Target, an LpdD-like chaperone-like domain-containing protein from Bacillota: MKYSKTIAGITIEICEKAIGEDLVLTLSGGEKPHIGCVVQAVPRPSLSGDGTISVTSSVINLTGHKDEFLCRRLAENRCRETGKVVVCTGGVHMDHITGEQIEELLKNIDRMMTE

Starting design, a 68-residue minibinder: MTPEEYLELVLKEEPNISVKDLYDLVKEEFPNYSDMEYLYAMDSVLQGLGDEKKIDELIKFMVKNFDF

Co-folded model of the target and the binder:
Amino acid sequence: MKYSKTIAGITIEICEKAIGEDLVLTLSGGEKPHIGCVVQAVPRPSLSGDGTISVTSSVINLTGHKDEFLCRRLAENRCRETGKVVVCTGGVHMDHITGEQIEELLKNIDRMMTE
Amino acid sequence: MTPEEYLELVLKEEPNISVKDLYDLVKEEFPNYSDMEYLYAMDSVLQGLGDEKKIDELIKFMVKNFDF
Repeated sequence: MKYSKTIAGITIEICEKAIGEDLVLTLSGGEKPHIGCVVQAVPRPSLSGDGTISVTSSVINLTGHKDEFLCRRLAENRCRETGKVVVCTGGVHMDHITGEQIEELLKNIDRMMTE
Repeated sequence: MTPEEYLELVLKEEPNISVKDLYDLVKEEFPNYSDMEYLYAMDSVLQGLGDEKKIDELIKFMVKNFDF
């Protein structure tokens, strides 16, 4: 499955592929597509005791905190939604990105997959 | 106990706690993590709860106070 949207003037692409019962997401966008982070999200029972699913994540960070935040969001949210193991890898690069663009990106990245 | 698990328990008891106070609590309880690890844990738990208002508050807190 492939998702594409422009957020804060940045064109973002997310691809989803199943590997058996597990999911792999790729994230790319901006001026110089790259792999900045890899996140594996695994479902766990929540300690709140209400039967909801929480997530345990393992992370390889290559470039910085923004890519990790985005990959974590995508992998963890998809893991919660599906109950499956999800790996997300990729990154988004824009020179001179503003704080307002970062806020818009962080607020809207998850909506790309819910169409 | 992980920071995420602690945050789940705190938010159950104090659902209206501010993002600033929540950050201070988890940092005090788990002093050996980096600032970004606290923020990631908070985002993960709030996303699971679907608390859109506090998620927006967290994003603003992160962009304003940390080198993102």

The binder's third and fourth helices lie against a helical face of the target, where nonpolar Phe69 and Leu106 sit among charged residues such as Arg73, Glu76 and Arg80. The binder's first helix reaches the target's strands and loop from Arg44 to Ser54. All structures and changes in binding described here are computed, not measured.

## Mutant 1: position 62

What happens when binder Met62, in the fourth helix, changes to Ile?

Result: The substitution is predicted to be harmless but no real gain. Both side chains rest against target Phe69, and the starting design remains the best design so far.

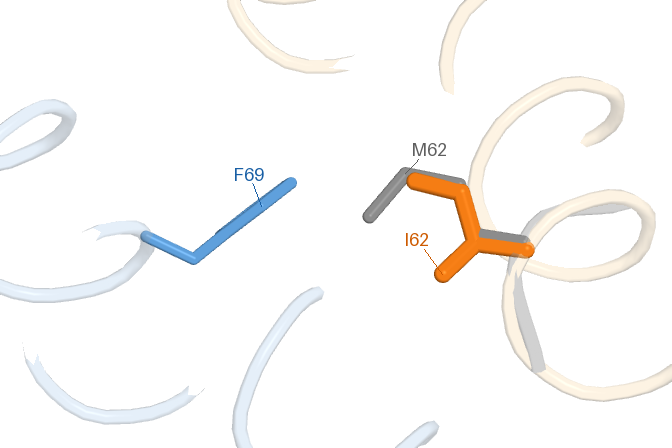
Met62 to Ile beside target Phe69, with the old side chain gray, the new one orange and the target blue. These views use one predicted model apiece and draw its polar contacts as dashes; a bond that most other predictions lack is treated as absent in the text.

## Mutant 2: position 43

How does binder Asp43 to Glu, a longer acid in the third helix, fare?

Result: This is a poorer predicted binder, so Asp stays. Glu keeps the packing against target Phe69 and the salt bridge to Arg73, but lies near the target's like-charged Glu76. Binder Tyr40 also trades its hydrogen bond to the backbone of target His65 for one to Glu68, suggesting that the extra length disturbs nearby contacts.

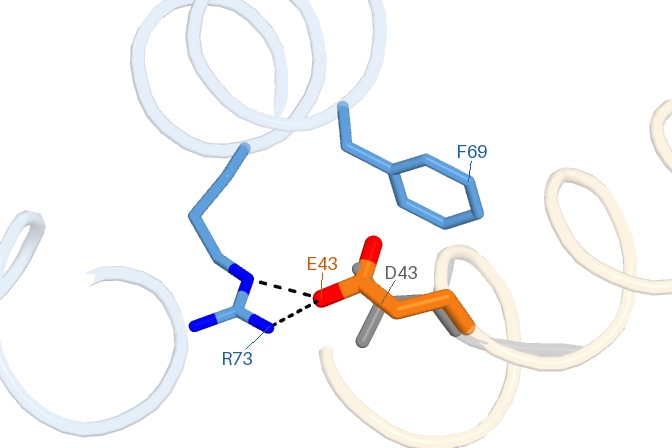
Asp43 to Glu, with target Phe69 and Arg73.

## Mutant 3: position 44

What does binder Ser44 to Asn, next along the helix, do?

Result: It is predicted to be helpful and is carried forward. Ser hydrogen-bonds to target Glu76 and Arg80. Asn keeps the Arg80 bonds, lies against Glu76 and adds a hydrogen bond to the backbone of target Val55. The amide's longer reach probably explains the gain.

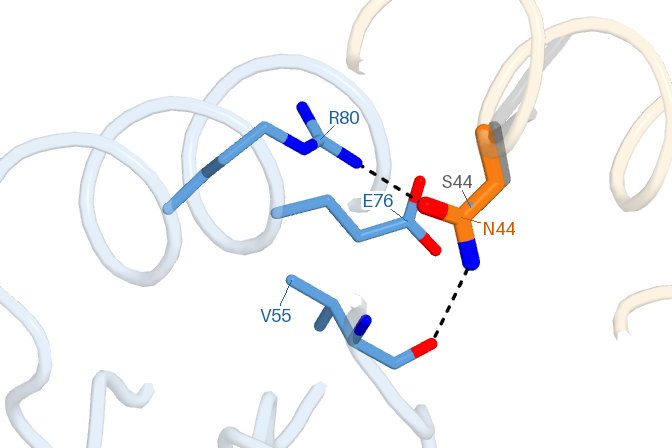
Ser44 to Asn, with target Val55, Glu76 and Arg80.

## Mutant 4: positions 43 and 68

What if binder Asp43 to Asn is combined with Phe68 to Met at the chain's end?

Result: The pair is predicted to be very harmful and is dropped. It removes the charge that pairs with target Arg73 and the ring that meets target His65, Lys66, Ile102 and Leu106. The mutant cannot be placed reliably on the target, and either substitution could be responsible.

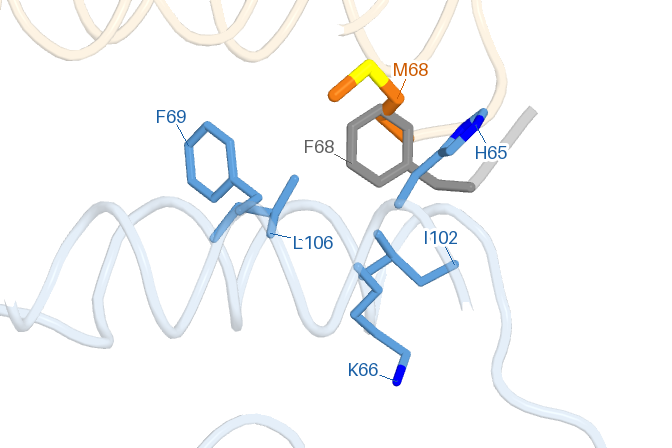
Phe68 to Met, overlaid on the earlier design's pose, with target His65, Lys66, Phe69, Ile102 and Leu106.

## Mutant 5: positions 47 and 60

How do binder Gln47 to His, in the third helix, and Lys60 to Arg, in the fourth, act together?

Result: They give a much poorer predicted binder, and neither is kept. His hydrogen-bonds to target Arg73 but loses Gln's bond to Asn77. Arg, like Lys, sits near the target's positive Lys107. The lost bond may matter, though the substitutions are not tested separately.

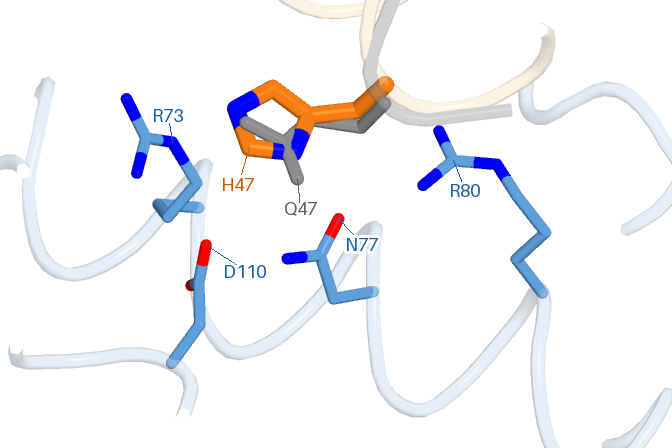
Gln47 to His, with target Arg73, Asn77, Arg80 and Asp110.

## Mutant 6: position 59

What follows from binder Ile59 to Phe in the fourth helix?

Result: Predicted binding is far poorer, so Ile stays. Ile touches target Glu103, Leu106 and Lys107, whereas Phe exchanges Glu103 for Phe69. The binder shifts, and its first helix loses contacts with target Arg44 and Leu47. The ring may be too bulky for the original fit.

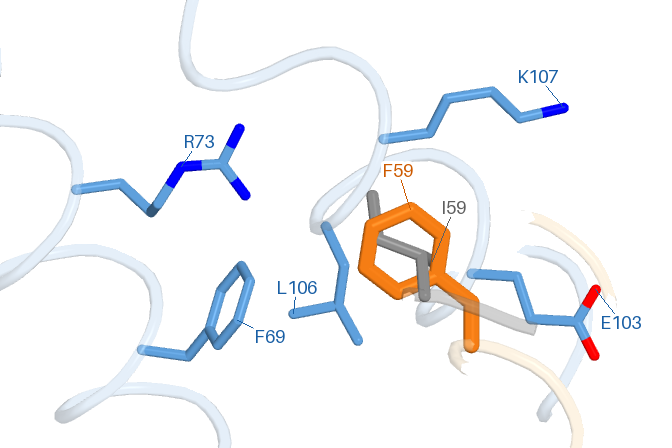
Ile59 to Phe, with target Phe69, Arg73, Glu103, Leu106 and Lys107.

## Mutant 7: position 62

Does binder Met62 to Leu make a difference?

Result: It yields a better predicted binder, and Leu62 joins Asn44 in the best design so far. Met, Ile and Leu all contact target Phe69, so the contacts alone do not explain the preference. Leu's shape may simply suit the ring better.

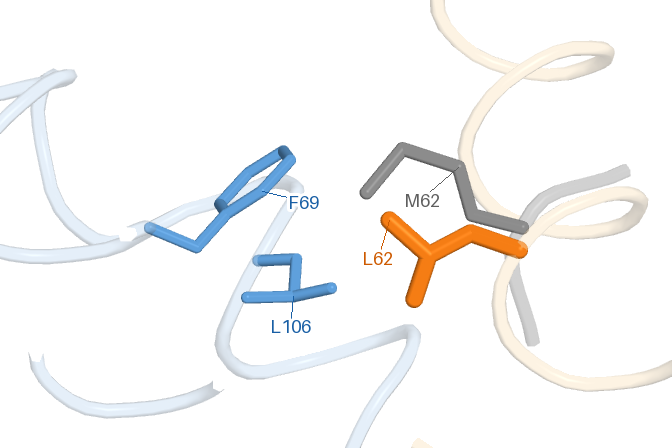
Met62 to Leu, with target Phe69 and Leu106.

## Mutant 8: position 43

What is the effect of binder Asp43 to Gln, a neutral amide?

Result: The substitution is predicted to be very harmful and is set aside. Gln still touches target Phe69 but cannot form the salt bridge to Arg73, a likely cause. Binder Gln47 also redirects its hydrogen bonding from target Asn77 to Arg73 and Glu76.

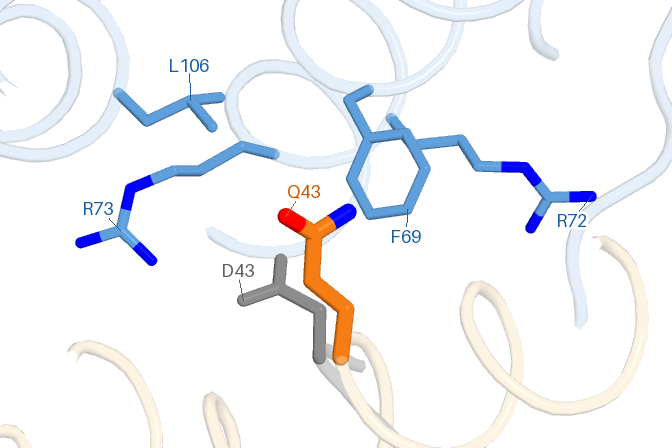
Asp43 to Gln, with target Phe69, Arg72, Arg73 and Leu106.

## Mutant 9: position 60

How does the design respond to binder Lys60 to Ile at the interface's edge?

Result: It becomes a far poorer predicted binder, so Lys stays. Lys only grazes target Glu103, yet with Ile no dependable arrangement of the complex emerges. So faint a contact does not explain so large a loss.

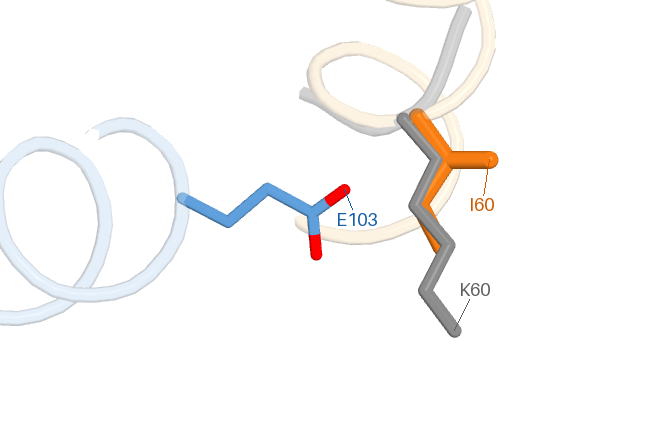
Lys60 to Ile, overlaid on the earlier design's pose, with target Glu103.

## Mutant 10: position 44

With Leu62 in place, what does returning binder Asn44 to Ser do?

Result: The reversal is predicted to be harmful, and Asn is retained. Ser regains its hydrogen bond to target Glu76 but gives up the Val55 backbone, supporting the idea that reaching this strand matters.

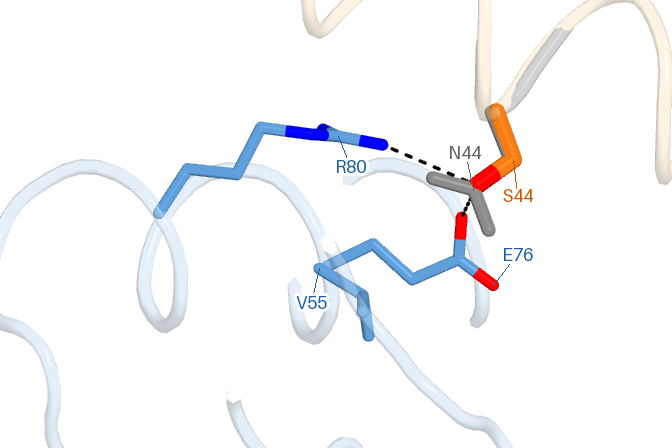
Asn44 to Ser, with target Val55, Glu76 and Arg80.

## Mutant 11: positions 43 and 53

What if binder Asp43 to Gln comes with Lys53 to Glu in the fourth helix?

Result: This much poorer predicted binder is discarded. Position 53 makes no lasting target contact with either residue. The salt bridge to target Arg73 and the hydrogen bond to Asn77 disappear, as with Gln43 alone, which could account for the outcome.

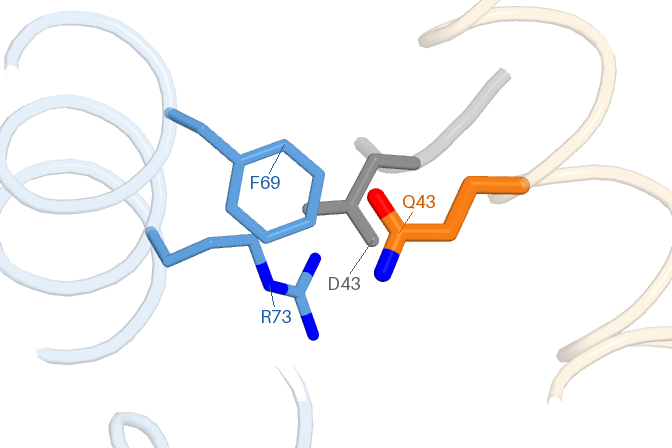
Asp43 to Gln, with target Phe69 and Arg73.

## Mutant 12: positions 5 and 68

How do binder Glu5 to Tyr, in the first helix, and Phe68 to Asn fare?

Result: Together they are predicted to be very harmful and are not kept. Tyr lies against target Leu47 as Glu does, but Asn loses Phe's contacts with target His65, Lys66, Phe69 and Ile102. Binder Phe66 takes over some of these. The missing ring is a plausible cause, though its effect is not isolated.

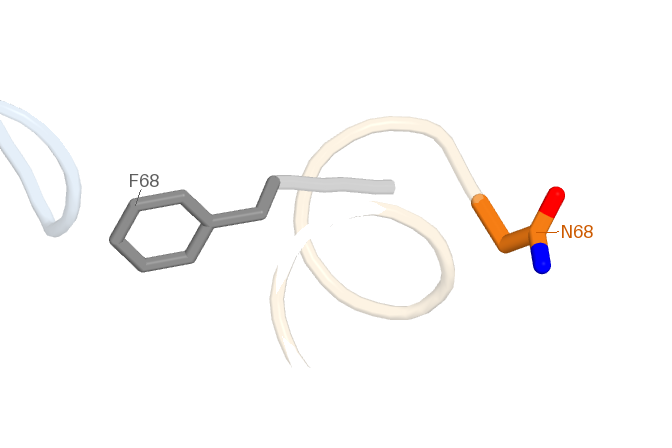
Phe68 to Asn, with the old binder overlaid on the new pose and no target residue near enough to draw.

## Mutant 13: position 8

What happens with binder Glu8 to Gln, a similarly sized side chain in the first helix?

Result: The mutant is a poorer predicted binder, so Glu stays. Glu forms a salt bridge with target Arg44 and hydrogen-bonds to Ser54 and the Leu47 backbone. Gln merely brushes target Ser46 and Leu47, suggesting that this network needs the charge.

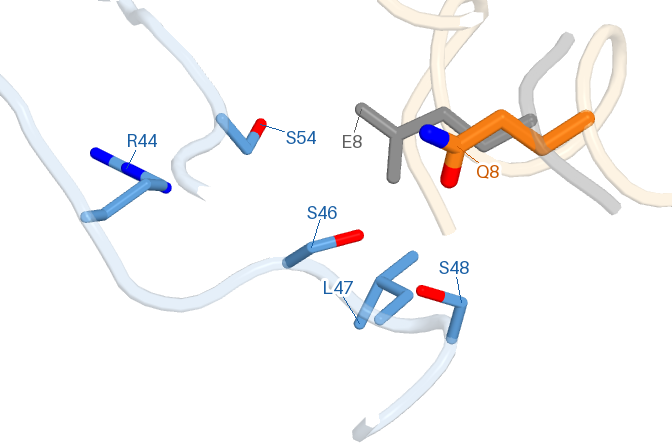
Glu8 to Gln, with target Arg44, Ser46, Leu47, Ser48 and Ser54.

## Mutant 14: position 8

What about binder Glu8 to Ile, which is nonpolar?

Result: Ile is also predicted to be harmful and is dropped. Its side chain can make none of Glu's polar bonds and only skims target Ser48. Binder Leu9 and Lys12 lose contacts with the same loop.

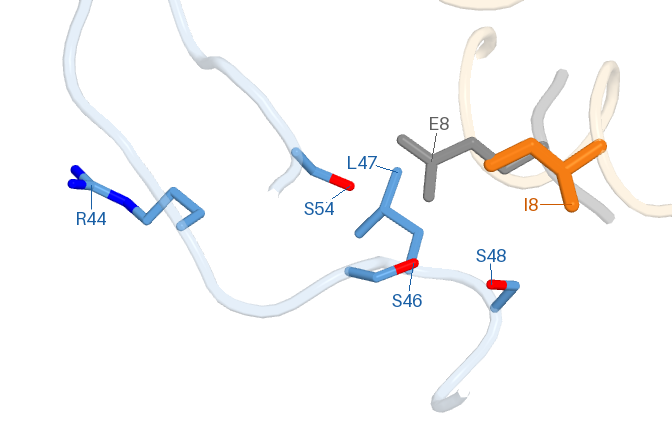
Glu8 to Ile, with target Arg44, Ser46, Leu47, Ser48 and Ser54.

## Mutant 15: positions 4 and 43

How does binder Glu4 to Val, in the first helix, combine with Asp43 to Gln?

Result: Predicted binding is poorer, and the best design so far is unchanged. Gln hydrogen-bonds to the backbone of target Phe69 but lacks the Arg73 salt bridge. Val lightly touches target Arg44, as Glu does, plus Ser54 and Val55. The loss is smaller than with Gln43 alone, hinting that Val4 offsets some of it.

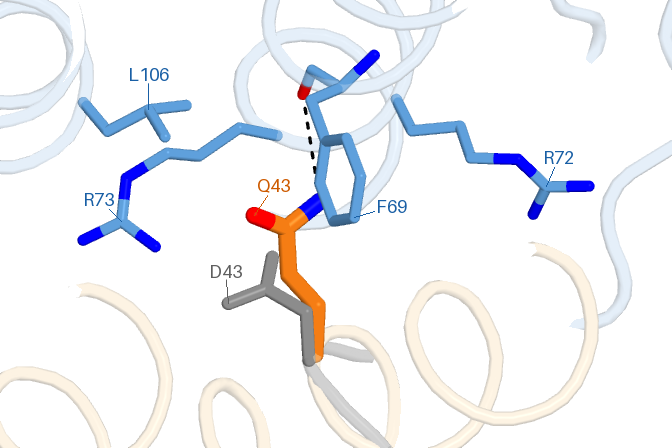
Asp43 to Gln, with target Phe69, Arg72, Arg73 and Leu106.

## Mutant 16: position 40

What does binder Tyr40 to His do in the third helix?

Result: It produces a far poorer predicted binder, so Tyr stays. His keeps the packing against target Glu68, Phe69 and Arg72 and even hydrogen-bonds to Glu68 and Arg72. It loses Tyr's bond to the backbone of target His65, however, perhaps because it is too short.

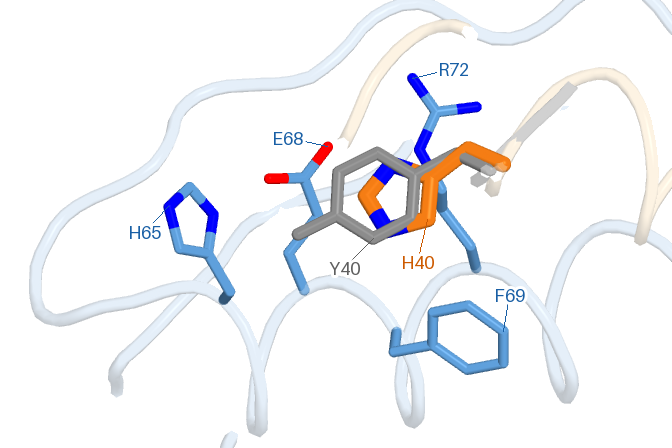
Tyr40 to His, with target His65, Glu68, Phe69 and Arg72.

## Mutant 17: position 43

How does binder Asp43 to Leu, similar in shape but nonpolar, fare?

Result: Leu is predicted to be very harmful and is not adopted. Packing against target Phe69 and Arg73 survives, but the salt bridge goes, as do first-helix contacts with target Arg44 and Leu47. Considering Glu and Gln too, this position seems to need both negative charge and a short side chain.

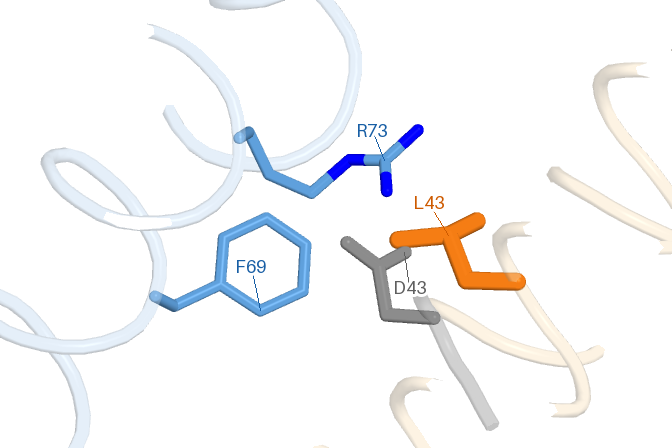
Asp43 to Leu, with target Phe69 and Arg73.

## Mutant 18: position 8

What comes of binder Glu8 to Asn?

Result: The mutant is a much poorer predicted binder, and Glu remains. Asn holds no consistent target contact, while binder Leu9 loses its packing against target Leu47 and binder Lys12 its hydrogen bond to target Ser48. Being both neutral and shorter probably leaves Asn unable to secure this loop.

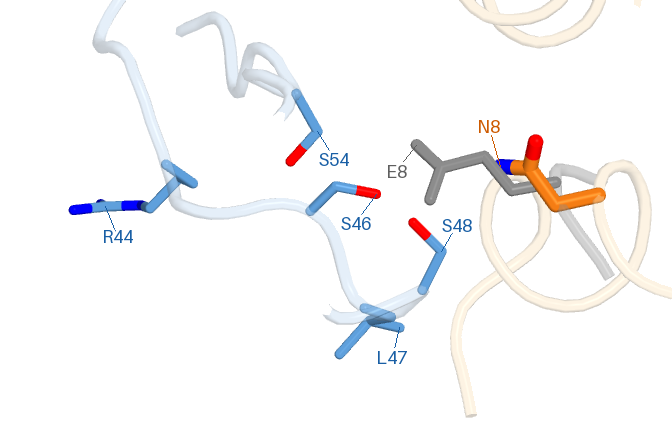
Glu8 to Asn, with target Arg44, Ser46, Leu47, Ser48 and Ser54.

## Mutant 19: positions 4 and 63

What if binder Glu4 to Val accompanies Val63 to Ile in the fourth helix?

Result: The pair is predicted to be helpful, and both are kept. Val4 again brushes target Arg44, Ser54 and Val55. Ile63 stays against target Ile102 and Glu103 but no longer meets Gly99. These contacts do not clearly explain the gain, and neither substitution can take sole credit.

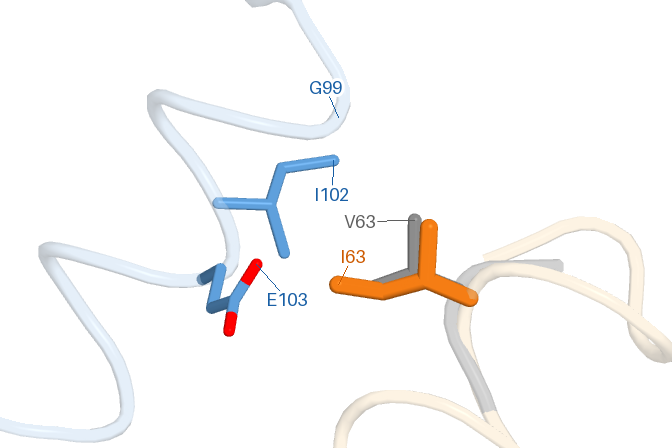
Val63 to Ile, with target Gly99, Ile102 and Glu103.

The best design overall carries Glu4 to Val, Ser44 to Asn, Met62 to Leu and Val63 to Ile. It is a far better predicted binder than the starting design, with a confidently modelled interface.

Final design: MTPVEYLELVLKEEPNISVKDLYDLVKEEFPNYSDMEYLYAMDNVLQGLGDEKKIDELIKFLIKNFDF

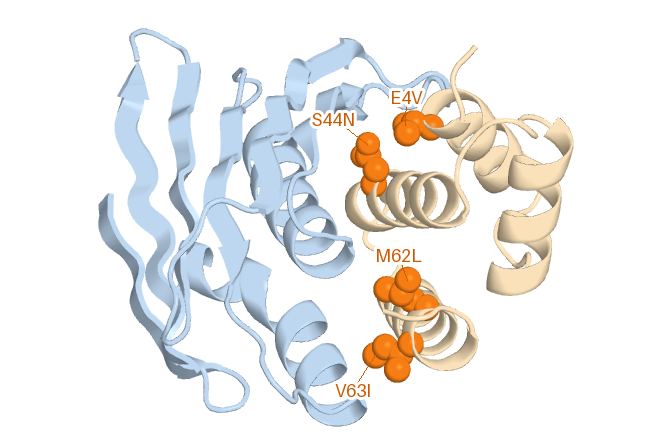
The final complex, with the target pale blue, the binder pale orange and side chains that differ from the start as orange spheres.

Against this target, the predictions favor polar side chains of the right charge and reach. Binder Glu8 pairs with target Arg44, and the short Asp43 with target Arg73. Binder Tyr40 and Asn44 reach the target backbone at His65 and Val55, respectively.

They also favor aliphatic side chains on the binder's fourth helix: Ile59 against target Leu106, Leu62 against target Phe69, and Ile63, tested only alongside Val4, against target Ile102. Keeping binder Gln47 and the aromatic Phe68 looks sensible, although that evidence comes from paired substitutions.

In the binder, the predictions argue against neutralizing Glu8 or Asp43, lengthening Asp43, shortening Tyr40 or Asn44, placing a bulky ring at position 59, or changing Lys60 to Ile, however peripheral that lysine appears.